Designing a minibinder against a type-4 uracil-DNA glycosylase

The target was a type-4 uracil-DNA glycosylase from Gammaproteobacteria.

Target sequence: MDNTTRLQYLSAMGIDVWVPRIIAENTEIEAMASDAAKDSWSSLHTEMRACQQCDLCQTRQQVVIGAGNQHADYMWITEAPGLEEEQQGLPFADDSAELLTEMLRAMQLSREQVYITHIVKCRPPEDRDPKAQELVACDAFLQRQIALIQPKVLIAVGRIAAHKLLQSKAPLADLRGIEHQFSGVPLITMYHPAYLLRSLTEKSKAWQDMQMALTLLNKYKK

Starting binder: MSDSEDDSPEARKDLLEILEEVSKDPDFQDIYKQQKKLIKLGVSTRAQLEILLRYFYFMRKLNKEDRELVRRIRRFERMIKRALRKMQ

Predicted structure:
């Protein structure tokens, strides 16, 4: 029996087999990630709030930057802010927010332990899909967020986010259960919580995707 | 595989009884198959019960509008919680 493989599988299933040495090493990393990194977050946020690179700046009420742990292992990415997100300036502020919180709890995580953002940071008028020009104009911000966070696993939430990040038009059913990559980071896709509220037959698939996310983190943690 | 408290014969009997009930429910075949794989990998009974409990809690939250399904899920949750309490 291969103990290393067994321990990795058990950890991915949420069984507590945490190695104390890794925990101690993480606490030794001082908050001085660098003054340059702190300045880069401040510069990024200022640029995002003042951005006029596409027509969405003319209709937005405010930019939705993202929220959560800026050193998170998981980065959750959806398509665009809706009305509630724009009004509150926070991702996942709509009716699906509670379900996202429960999905994270099933992974033994809180919203404060992950980073959540959108591909485009501004709400499209009438909640229409973002235009290709708008997606191109906003891509640089997402790339900078990934570089600053250095996540171990990306989670594309919903079909539209999956299609944009993977440059694919395949059904989400065909993209799920496969390890992908974006910007050199492992990526998986999941159904959007709003879709799960409407399509209850897909519930075991969401569980499988969350278990895969845990497995990928264990594989790439370091 | 282990004589530990996490794998006692009593706990294993409880787990197998729960899994037999789960196997009869067509809505939960995926978790049943995952649990059988965990048995082959030597996962402790306590760990399996904890995974099952998290799964059914998640499924209940996803299905809160389906009252009949929620009732079946709550029944499974009660069986799992009872088994875990016996292992205290």
């Amino acid at each position: 029996m291969d103990n290393t493989t067994r321990l990795q599988y058990l950890s991915a299933m949420g069984i507590d087999v945490w190695v104390p040495r890794i925990i101690a090493e993480n606490t030794e990393i001082e908050a001085m990630a660098s003054d340059a990194a702190k300045d880069s977050w401040s510069s990024l946020h200022t640029e995002m709030r003042a951005c006029q690179q596409c027509d969405l700046c003319q209709t937005r009420q405010q930019v939705v930057i993202g929220a959560g742990n800026q050193h998170a292992d998981y980065m959750w990415i959806t398509e665009a802010p809706g009305l509630e997100e724009e009004q509150q300036g926070l991702p996942f502020a709509d009716d699906s927010a509670e379900l996202l919180t429960e999905m994270l709890r099933a992974m033994q995580l809180s919203r404060e332990q992950v980073y959540i953002t959108h591909i485009v940071k501004c709400r499209p008028p009438e909640d229409r899909d973002p235009k290709a020009q708008e997606l191109v104009a906003c891509d640089a911000f997402l790339q900078r967020q990934i570089a600053l966070i250095q996540p171990k696993v990306l989670i594309a939430v919903g079909r539209i986010a999956a299609h944009k990040l993977l440059q694919s038009k395949a059904p989400l059913a065909d993209l799920r259960g496969i390890e992908h990559q974006f910007s050199g980071v492992p990526l998986i896709t999941m159904y959007h919580p709003a879709y799960l509220l409407r399509s209850l037959t897909e519930k075991s698939k969401a569980w499988q995707d969350m278990q895969m996310a845990l497995t990928l983190l264990n594989k790439y943690k370091k | 595989m282990s004589d530990s408290e996490d794998d006692s014969p009593e706990a294993r009997k409880d787990l197998l009884e729960i899994l037999e009930e789960v196997s009869k429910d067509p809505d939960f075949q995926d978790i049943y198959k995952q649990q059988k794989k965990l048995i082959k990998l030597g996962v402790s009974t306590r760990a399996q019960l904890e995974i099952l409990l998290r799964y059914f809690y998640f499924m209940r939250k996803l299905n809160k509008e389906d009252r009949e399904l929620v009732r079946r899920i709550r029944r499974f949750e009660r069986m799992i919680k009872r088994a875990l309490r016996k292992m205290q």

Nothing here was measured in a lab: all structures and binding effects are computational predictions.

The first design changed the binder's leucine 41 to valine and tyrosine 55 to isoleucine. Leu41 had no stable contact, while Tyr55 hydrogen-bonded to the target's Ser204 and lay against Trp207. The pair produced much weaker predicted binding, and no reliable pose emerged. Isoleucine lacks tyrosine's hydroxyl and ring, a plausible cause, though the edits were not separated.

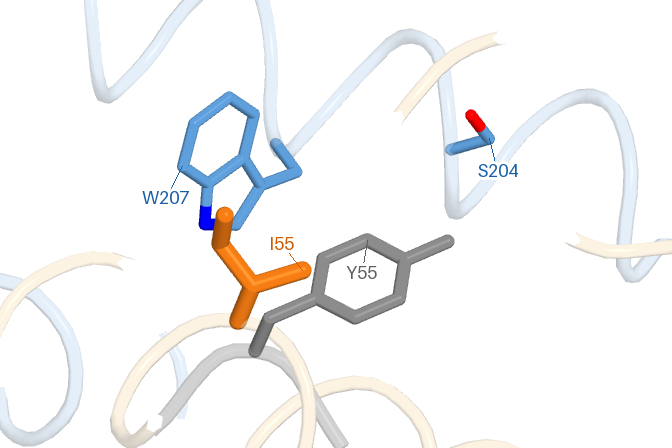
Tyrosine 55 to isoleucine near Ser204 and Trp207, with the old side chain gray, the new one orange and target residues blue. Dashes in these pictures mark polar contacts in a single prediction; a bond that most other predictions lack is treated as absent in the text.

Next came glycine 42 to leucine, in a loop with no lasting target contact, and methionine 59 to isoleucine, where methionine leaned on the target's Lys203. Against the starting binder, the computed outcome was a loss. The binder could not be placed with confidence. Leucine may have strained the loop, or branched isoleucine may have fitted Lys203 poorly.

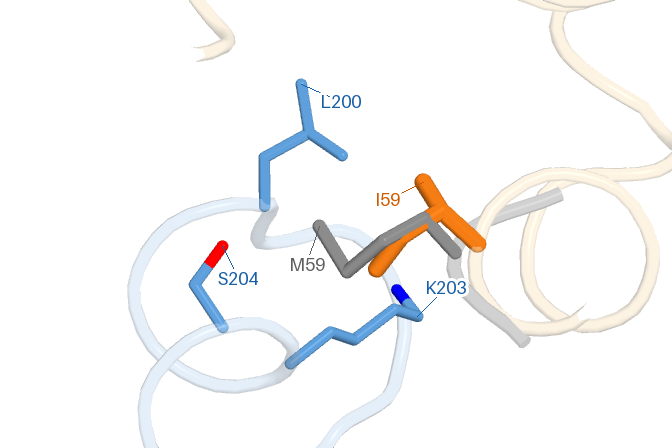
Methionine 59 to isoleucine, with the target's Leu200, Lys203 and Ser204.

Another design changed arginine 54 to leucine and lysine 61 to glutamate. Arg54 had rested on the target's Gln108 and Trp207, and Lys61 on Glu102. With these edits, the target was predicted to be held more weakly, so the starting binder remained the current lead. The pose was uncertain, but glutamate beside Glu102 would be expected to repel it.

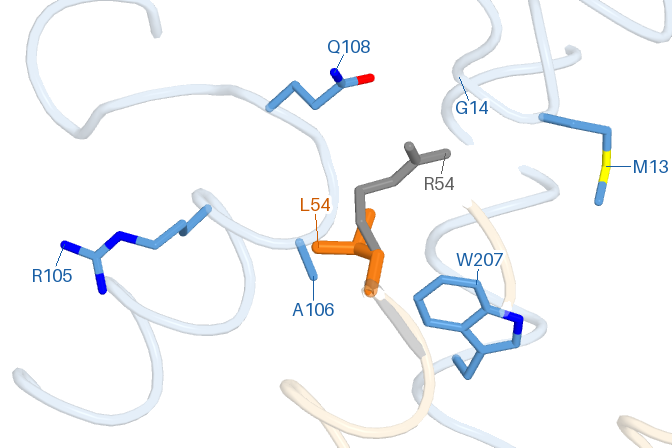
Arginine 54 to leucine, overlaid on the earlier pose, near the target's Arg105, Ala106, Gln108 and Trp207.

Glutamine 35 to methionine was paired with tyrosine 57 to arginine. Gln35 had no regular partner, and Tyr57 only grazed the target's Glu102 and Arg105. The result was tighter predicted binding, making this the current lead. Arg57 formed a salt bridge with Glu102 and lay against Arg105 despite their like charges, while the binder's Asp30 gained a hydrogen bond to Ser204. Met35 found no partner, so arginine is the likelier contributor.

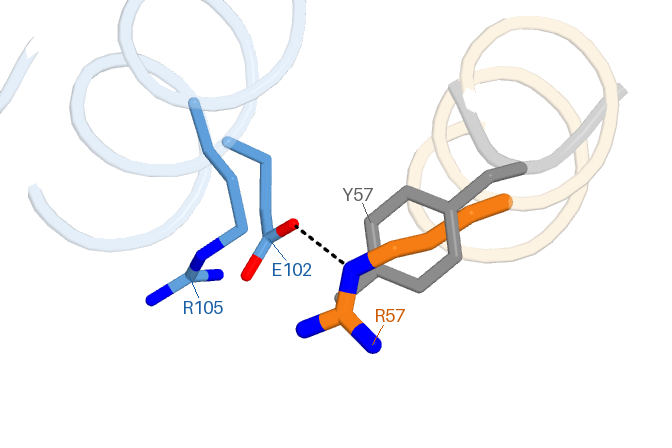
Tyrosine 57 to arginine, with the target's Glu102 and Arg105.

The next edits were aspartate 27 to threonine, beside the target's Leu200, and lysine 61 to arginine, beside Glu102. Compared with the current lead, the modelled outcome was a loss. Thr27 still touched Leu200. Arg61 formed a salt bridge with Glu102, close to the target's positive Arg105, while the binder's Arg57 lost its own bridge. The two binder arginines may have competed for one glutamate.

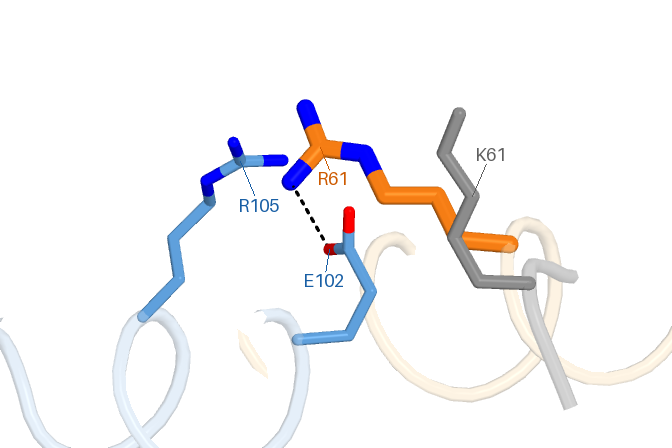
Lysine 61 to arginine, with the target's Glu102 and Arg105.

Lysine 61 to histidine, again at the Glu102 contact, came with arginine 74 to lysine, away from the interface. This design was expected to hold the target more tightly and became the current lead. His61 stayed against Glu102, and the binder's Leu62 gained a backbone hydrogen bond to Lys203. Yet the Arg57 salt bridge and Asp30 hydrogen bond disappeared, so the contacts offer no clear explanation.

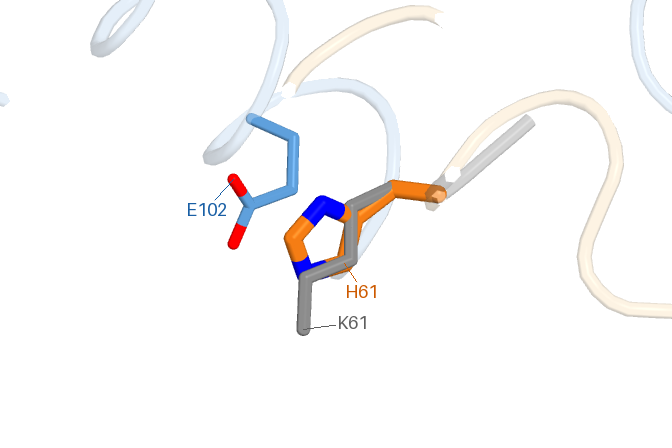
Lysine 61 to histidine, with the target's Glu102.

Then came glutamine 34 to methionine and arginine 54 to serine. In the current lead, Gln34 touched the target's Met13 and hydrogen-bonded to Trp207, while Arg54 bonded to Met13's backbone and rested on Gln108. Together the edits weakened predicted binding. The pose shifted, and both new residues only brushed the target. Methionine is a poor hydrogen-bond partner and serine has little reach, so either could have mattered.

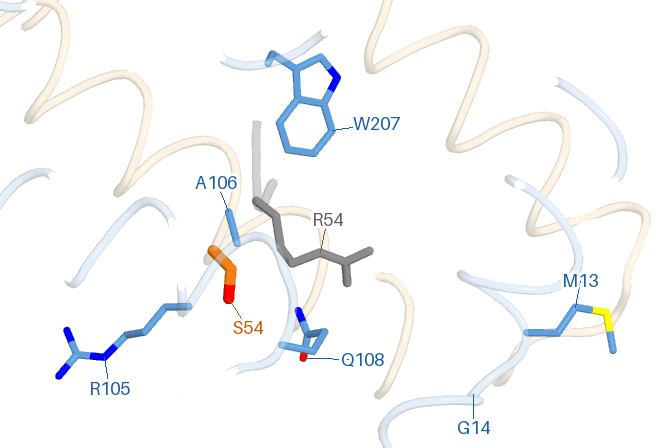
Arginine 54 to serine, near the target's Met13, Ala106, Gln108 and Trp207.

Lysine 81 to arginine was a lone edit at a position with no persistent target contact. The computed outcome was a gain, and the edit joined the current lead. Arg81 made no steady contact either, but the binder's Arg57 recovered its bridge to Glu102 and Arg54 settled against Ala106, while Asn63 lost a hydrogen bond to Lys203. Any effect was presumably indirect.

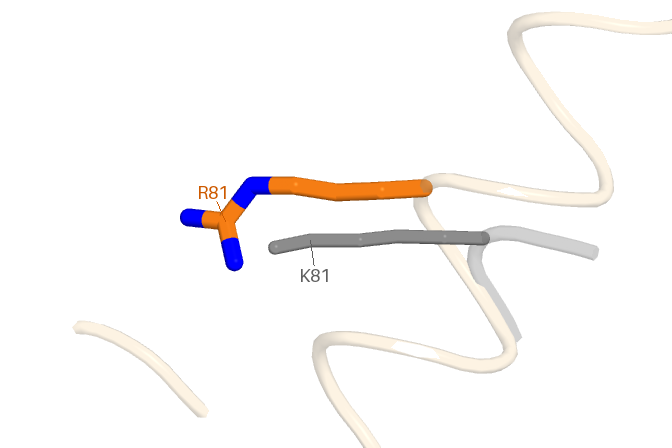
Lysine 81 to arginine, with no target residue near enough to show.

The following design changed isoleucine 31 to glutamate and leucine 62 to methionine. Ile31 had skimmed the target's Met13 and Trp207; Leu62 sat against Leu99, Leu196 and Lys203. The target was predicted to be held far more weakly. Met62 kept those neighbors and reached Met103, but the pose moved and the binder's Gln34 lost its hydrogen bonds to Trp207 and Gln211. Glu31 only grazed Ser204. A charge near hydrophobic surface, or a changed fit at position 62, could be responsible.

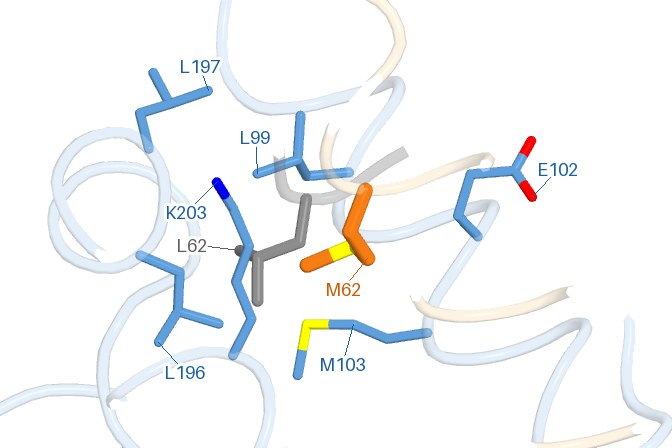
Leucine 62 to methionine, with the target's Leu99, Met103, Leu196 and Lys203.

Leucine 41 to tryptophan was tried alone. In the current lead, Leu41 touched the target's Met1, Arg6 and Tyr9, with a backbone hydrogen bond to Arg6. The edit produced weaker predicted binding. Trp41 kept no stable contact, and the binder's Lys37 and Leu38 lost touch with Met1 and Met13. The bulky ring probably did not fit against the target's N-terminal segment.

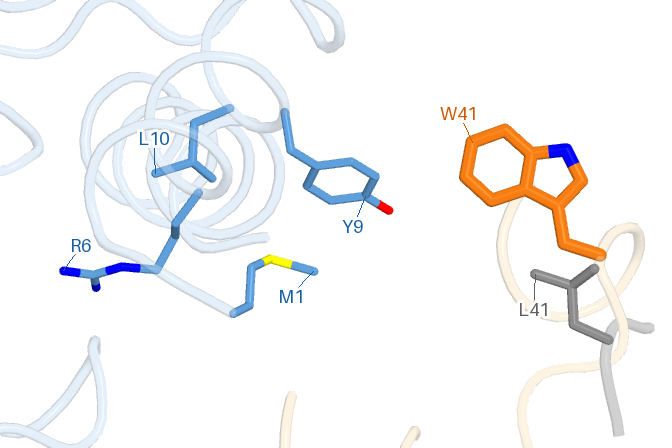
Leucine 41 to tryptophan, with the target's Met1, Arg6, Tyr9 and Leu10.

Phenylalanine 58 to histidine altered a residue nestled among the target's Leu99, Met103, Ala106, Ala206, Trp207 and Met210. The modelled outcome was a large loss, with no dependable pose. Histidine is aromatic too, but smaller and polar, which suggests that this pocket needs a large hydrophobic ring.

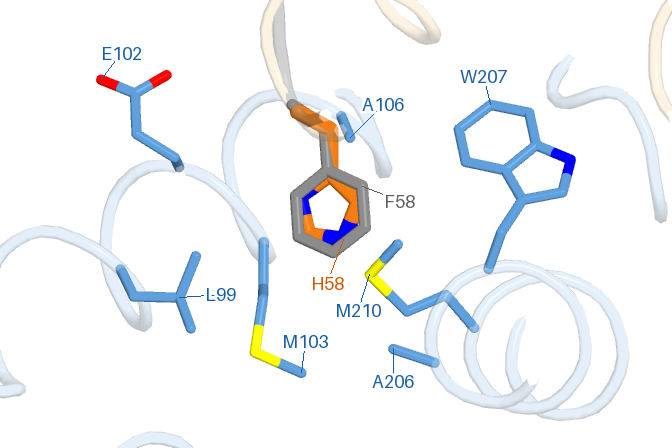
Phenylalanine 58 to histidine, overlaid on the earlier pose, among target residues including Met103, Ala106, Trp207 and Met210.

Arginine 57 to tryptophan and phenylalanine 58 to valine replaced both the salt-bridge partner of the target's Glu102 and the ring in that pocket. The expected hold on the target was far weaker. In a shifted pose, Trp57 touched only Ala106, and Val58 only Ala106 and Trp207. Valine probably left the pocket underfilled, though the lost bridge may also have counted.

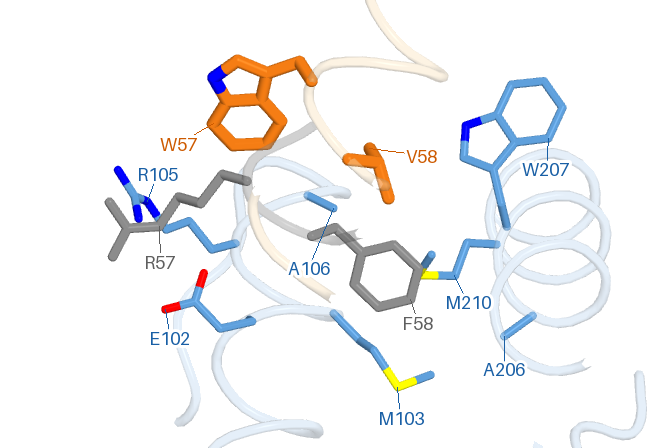
Phenylalanine 58 to valine and arginine 57 to tryptophan, near the target's Glu102, Met103, Ala106 and Trp207.

Leucine 62 to asparagine changed only the side chain lying against the target's Leu99, Leu196 and Lys203. It produced much weaker predicted binding, and no trustworthy pose was found. Asparagine is close to leucine in size, so its polar amide was probably a poor match for the target's leucines.

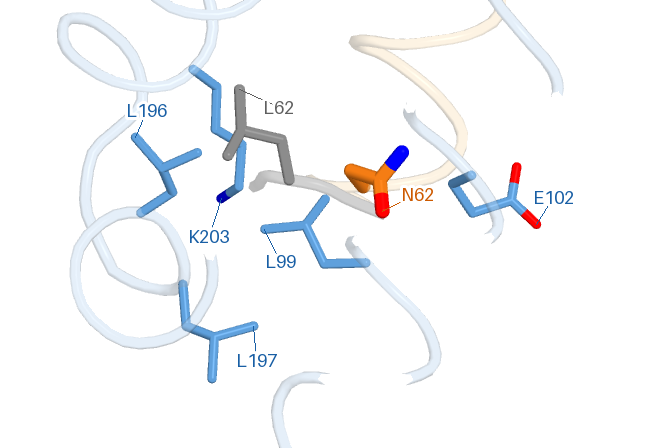
Leucine 62 to asparagine, with the target's Leu99, Leu196 and Lys203.

Histidine 61 to lysine, restoring the original residue, came with asparagine 63 to serine. His61 had touched the target's Glu98 and Glu102, while Asn63 brushed Lys203. The computed outcome was a gain, and this became the current lead. Lys61 lay against Glu102, and Ser63 grazed Leu200 and Lys203. The binder's Asp27 and Asp30 regained contacts with Leu200 and Ser204, while Gln34 lost bonds to Tyr9 and Gln211. Lysine suits acidic neighbors, but histidine had also appeared in an improved design, so neither edit can take sole credit.

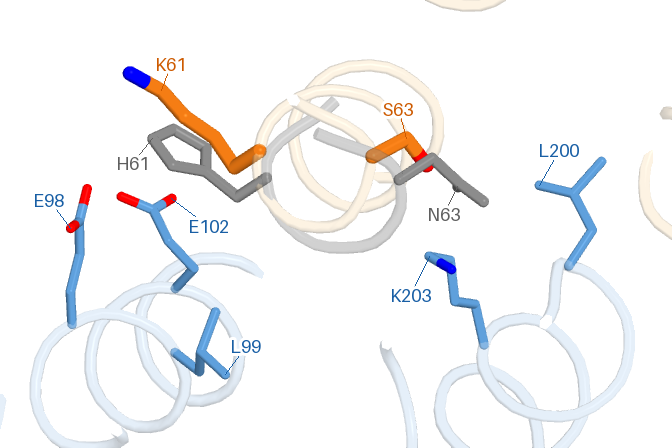
Histidine 61 to lysine and asparagine 63 to serine, with the target's Glu98, Glu102, Leu200 and Lys203.

Phenylalanine 58 to leucine and leucine 62 to alanine shrank two hydrophobic residues. Phe58 had touched the target's Met103, Ala106, Lys203, Trp207 and Met210, and Leu62 its Leu99, Leu196 and Lys203. The target was predicted to be held much more weakly, and the current lead stayed. Leu58 no longer reached Trp207 or Lys203, and Ala62 fell short of Leu196. Size and shape evidently mattered alongside hydrophobicity.

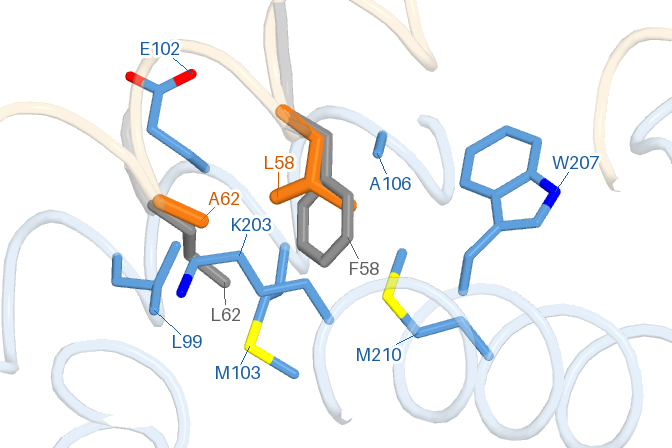
Phenylalanine 58 to leucine and leucine 62 to alanine, with the old binder overlaid on the new pose, near the target's Leu99, Met103, Lys203 and Trp207.

The best design overall carried glutamine 35 to methionine, tyrosine 57 to arginine, asparagine 63 to serine, arginine 74 to lysine and lysine 81 to arginine. Its predicted binding was far better than the starting binder's, with a confidently modelled interface.

Final binder: MSDSEDDSPEARKDLLEILEEVSKDPDFQDIYKQMKKLIKLGVSTRAQLEILLRYFRFMRKLSKEDRELVRRIKRFERMIRRALRKMQ

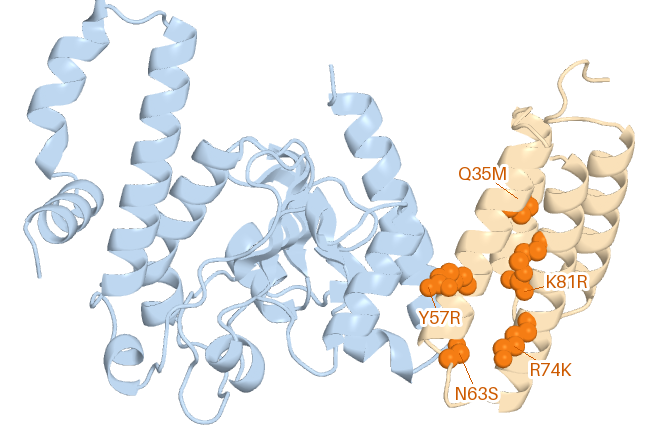
The final complex, with the target pale blue, the binder pale orange and side chains that differ from the start as orange spheres.

For this target, the predictions favor a well-filled hydrophobic center. Binder position 58 wants phenylalanine against the target's Met103, Ala106, Trp207 and Met210, and position 62 wants leucine against Leu99, Leu196 and Lys203. Every design that changed either lost substantial predicted binding.

Around that center, the evidence is less direct. The predictions favor binder Arg57 and Lys61 facing the target's Glu102, with Lys64 bridging to Glu98. They also favor keeping the binder's Gln34, long Arg54 and aromatic Tyr55 around Trp207, Asp30 at Ser204 and Met59 at Lys203. They argue against smaller or polar residues at binder positions 58 and 62 and tryptophan at 41 and, more tentatively, against glutamate or a second arginine at 61.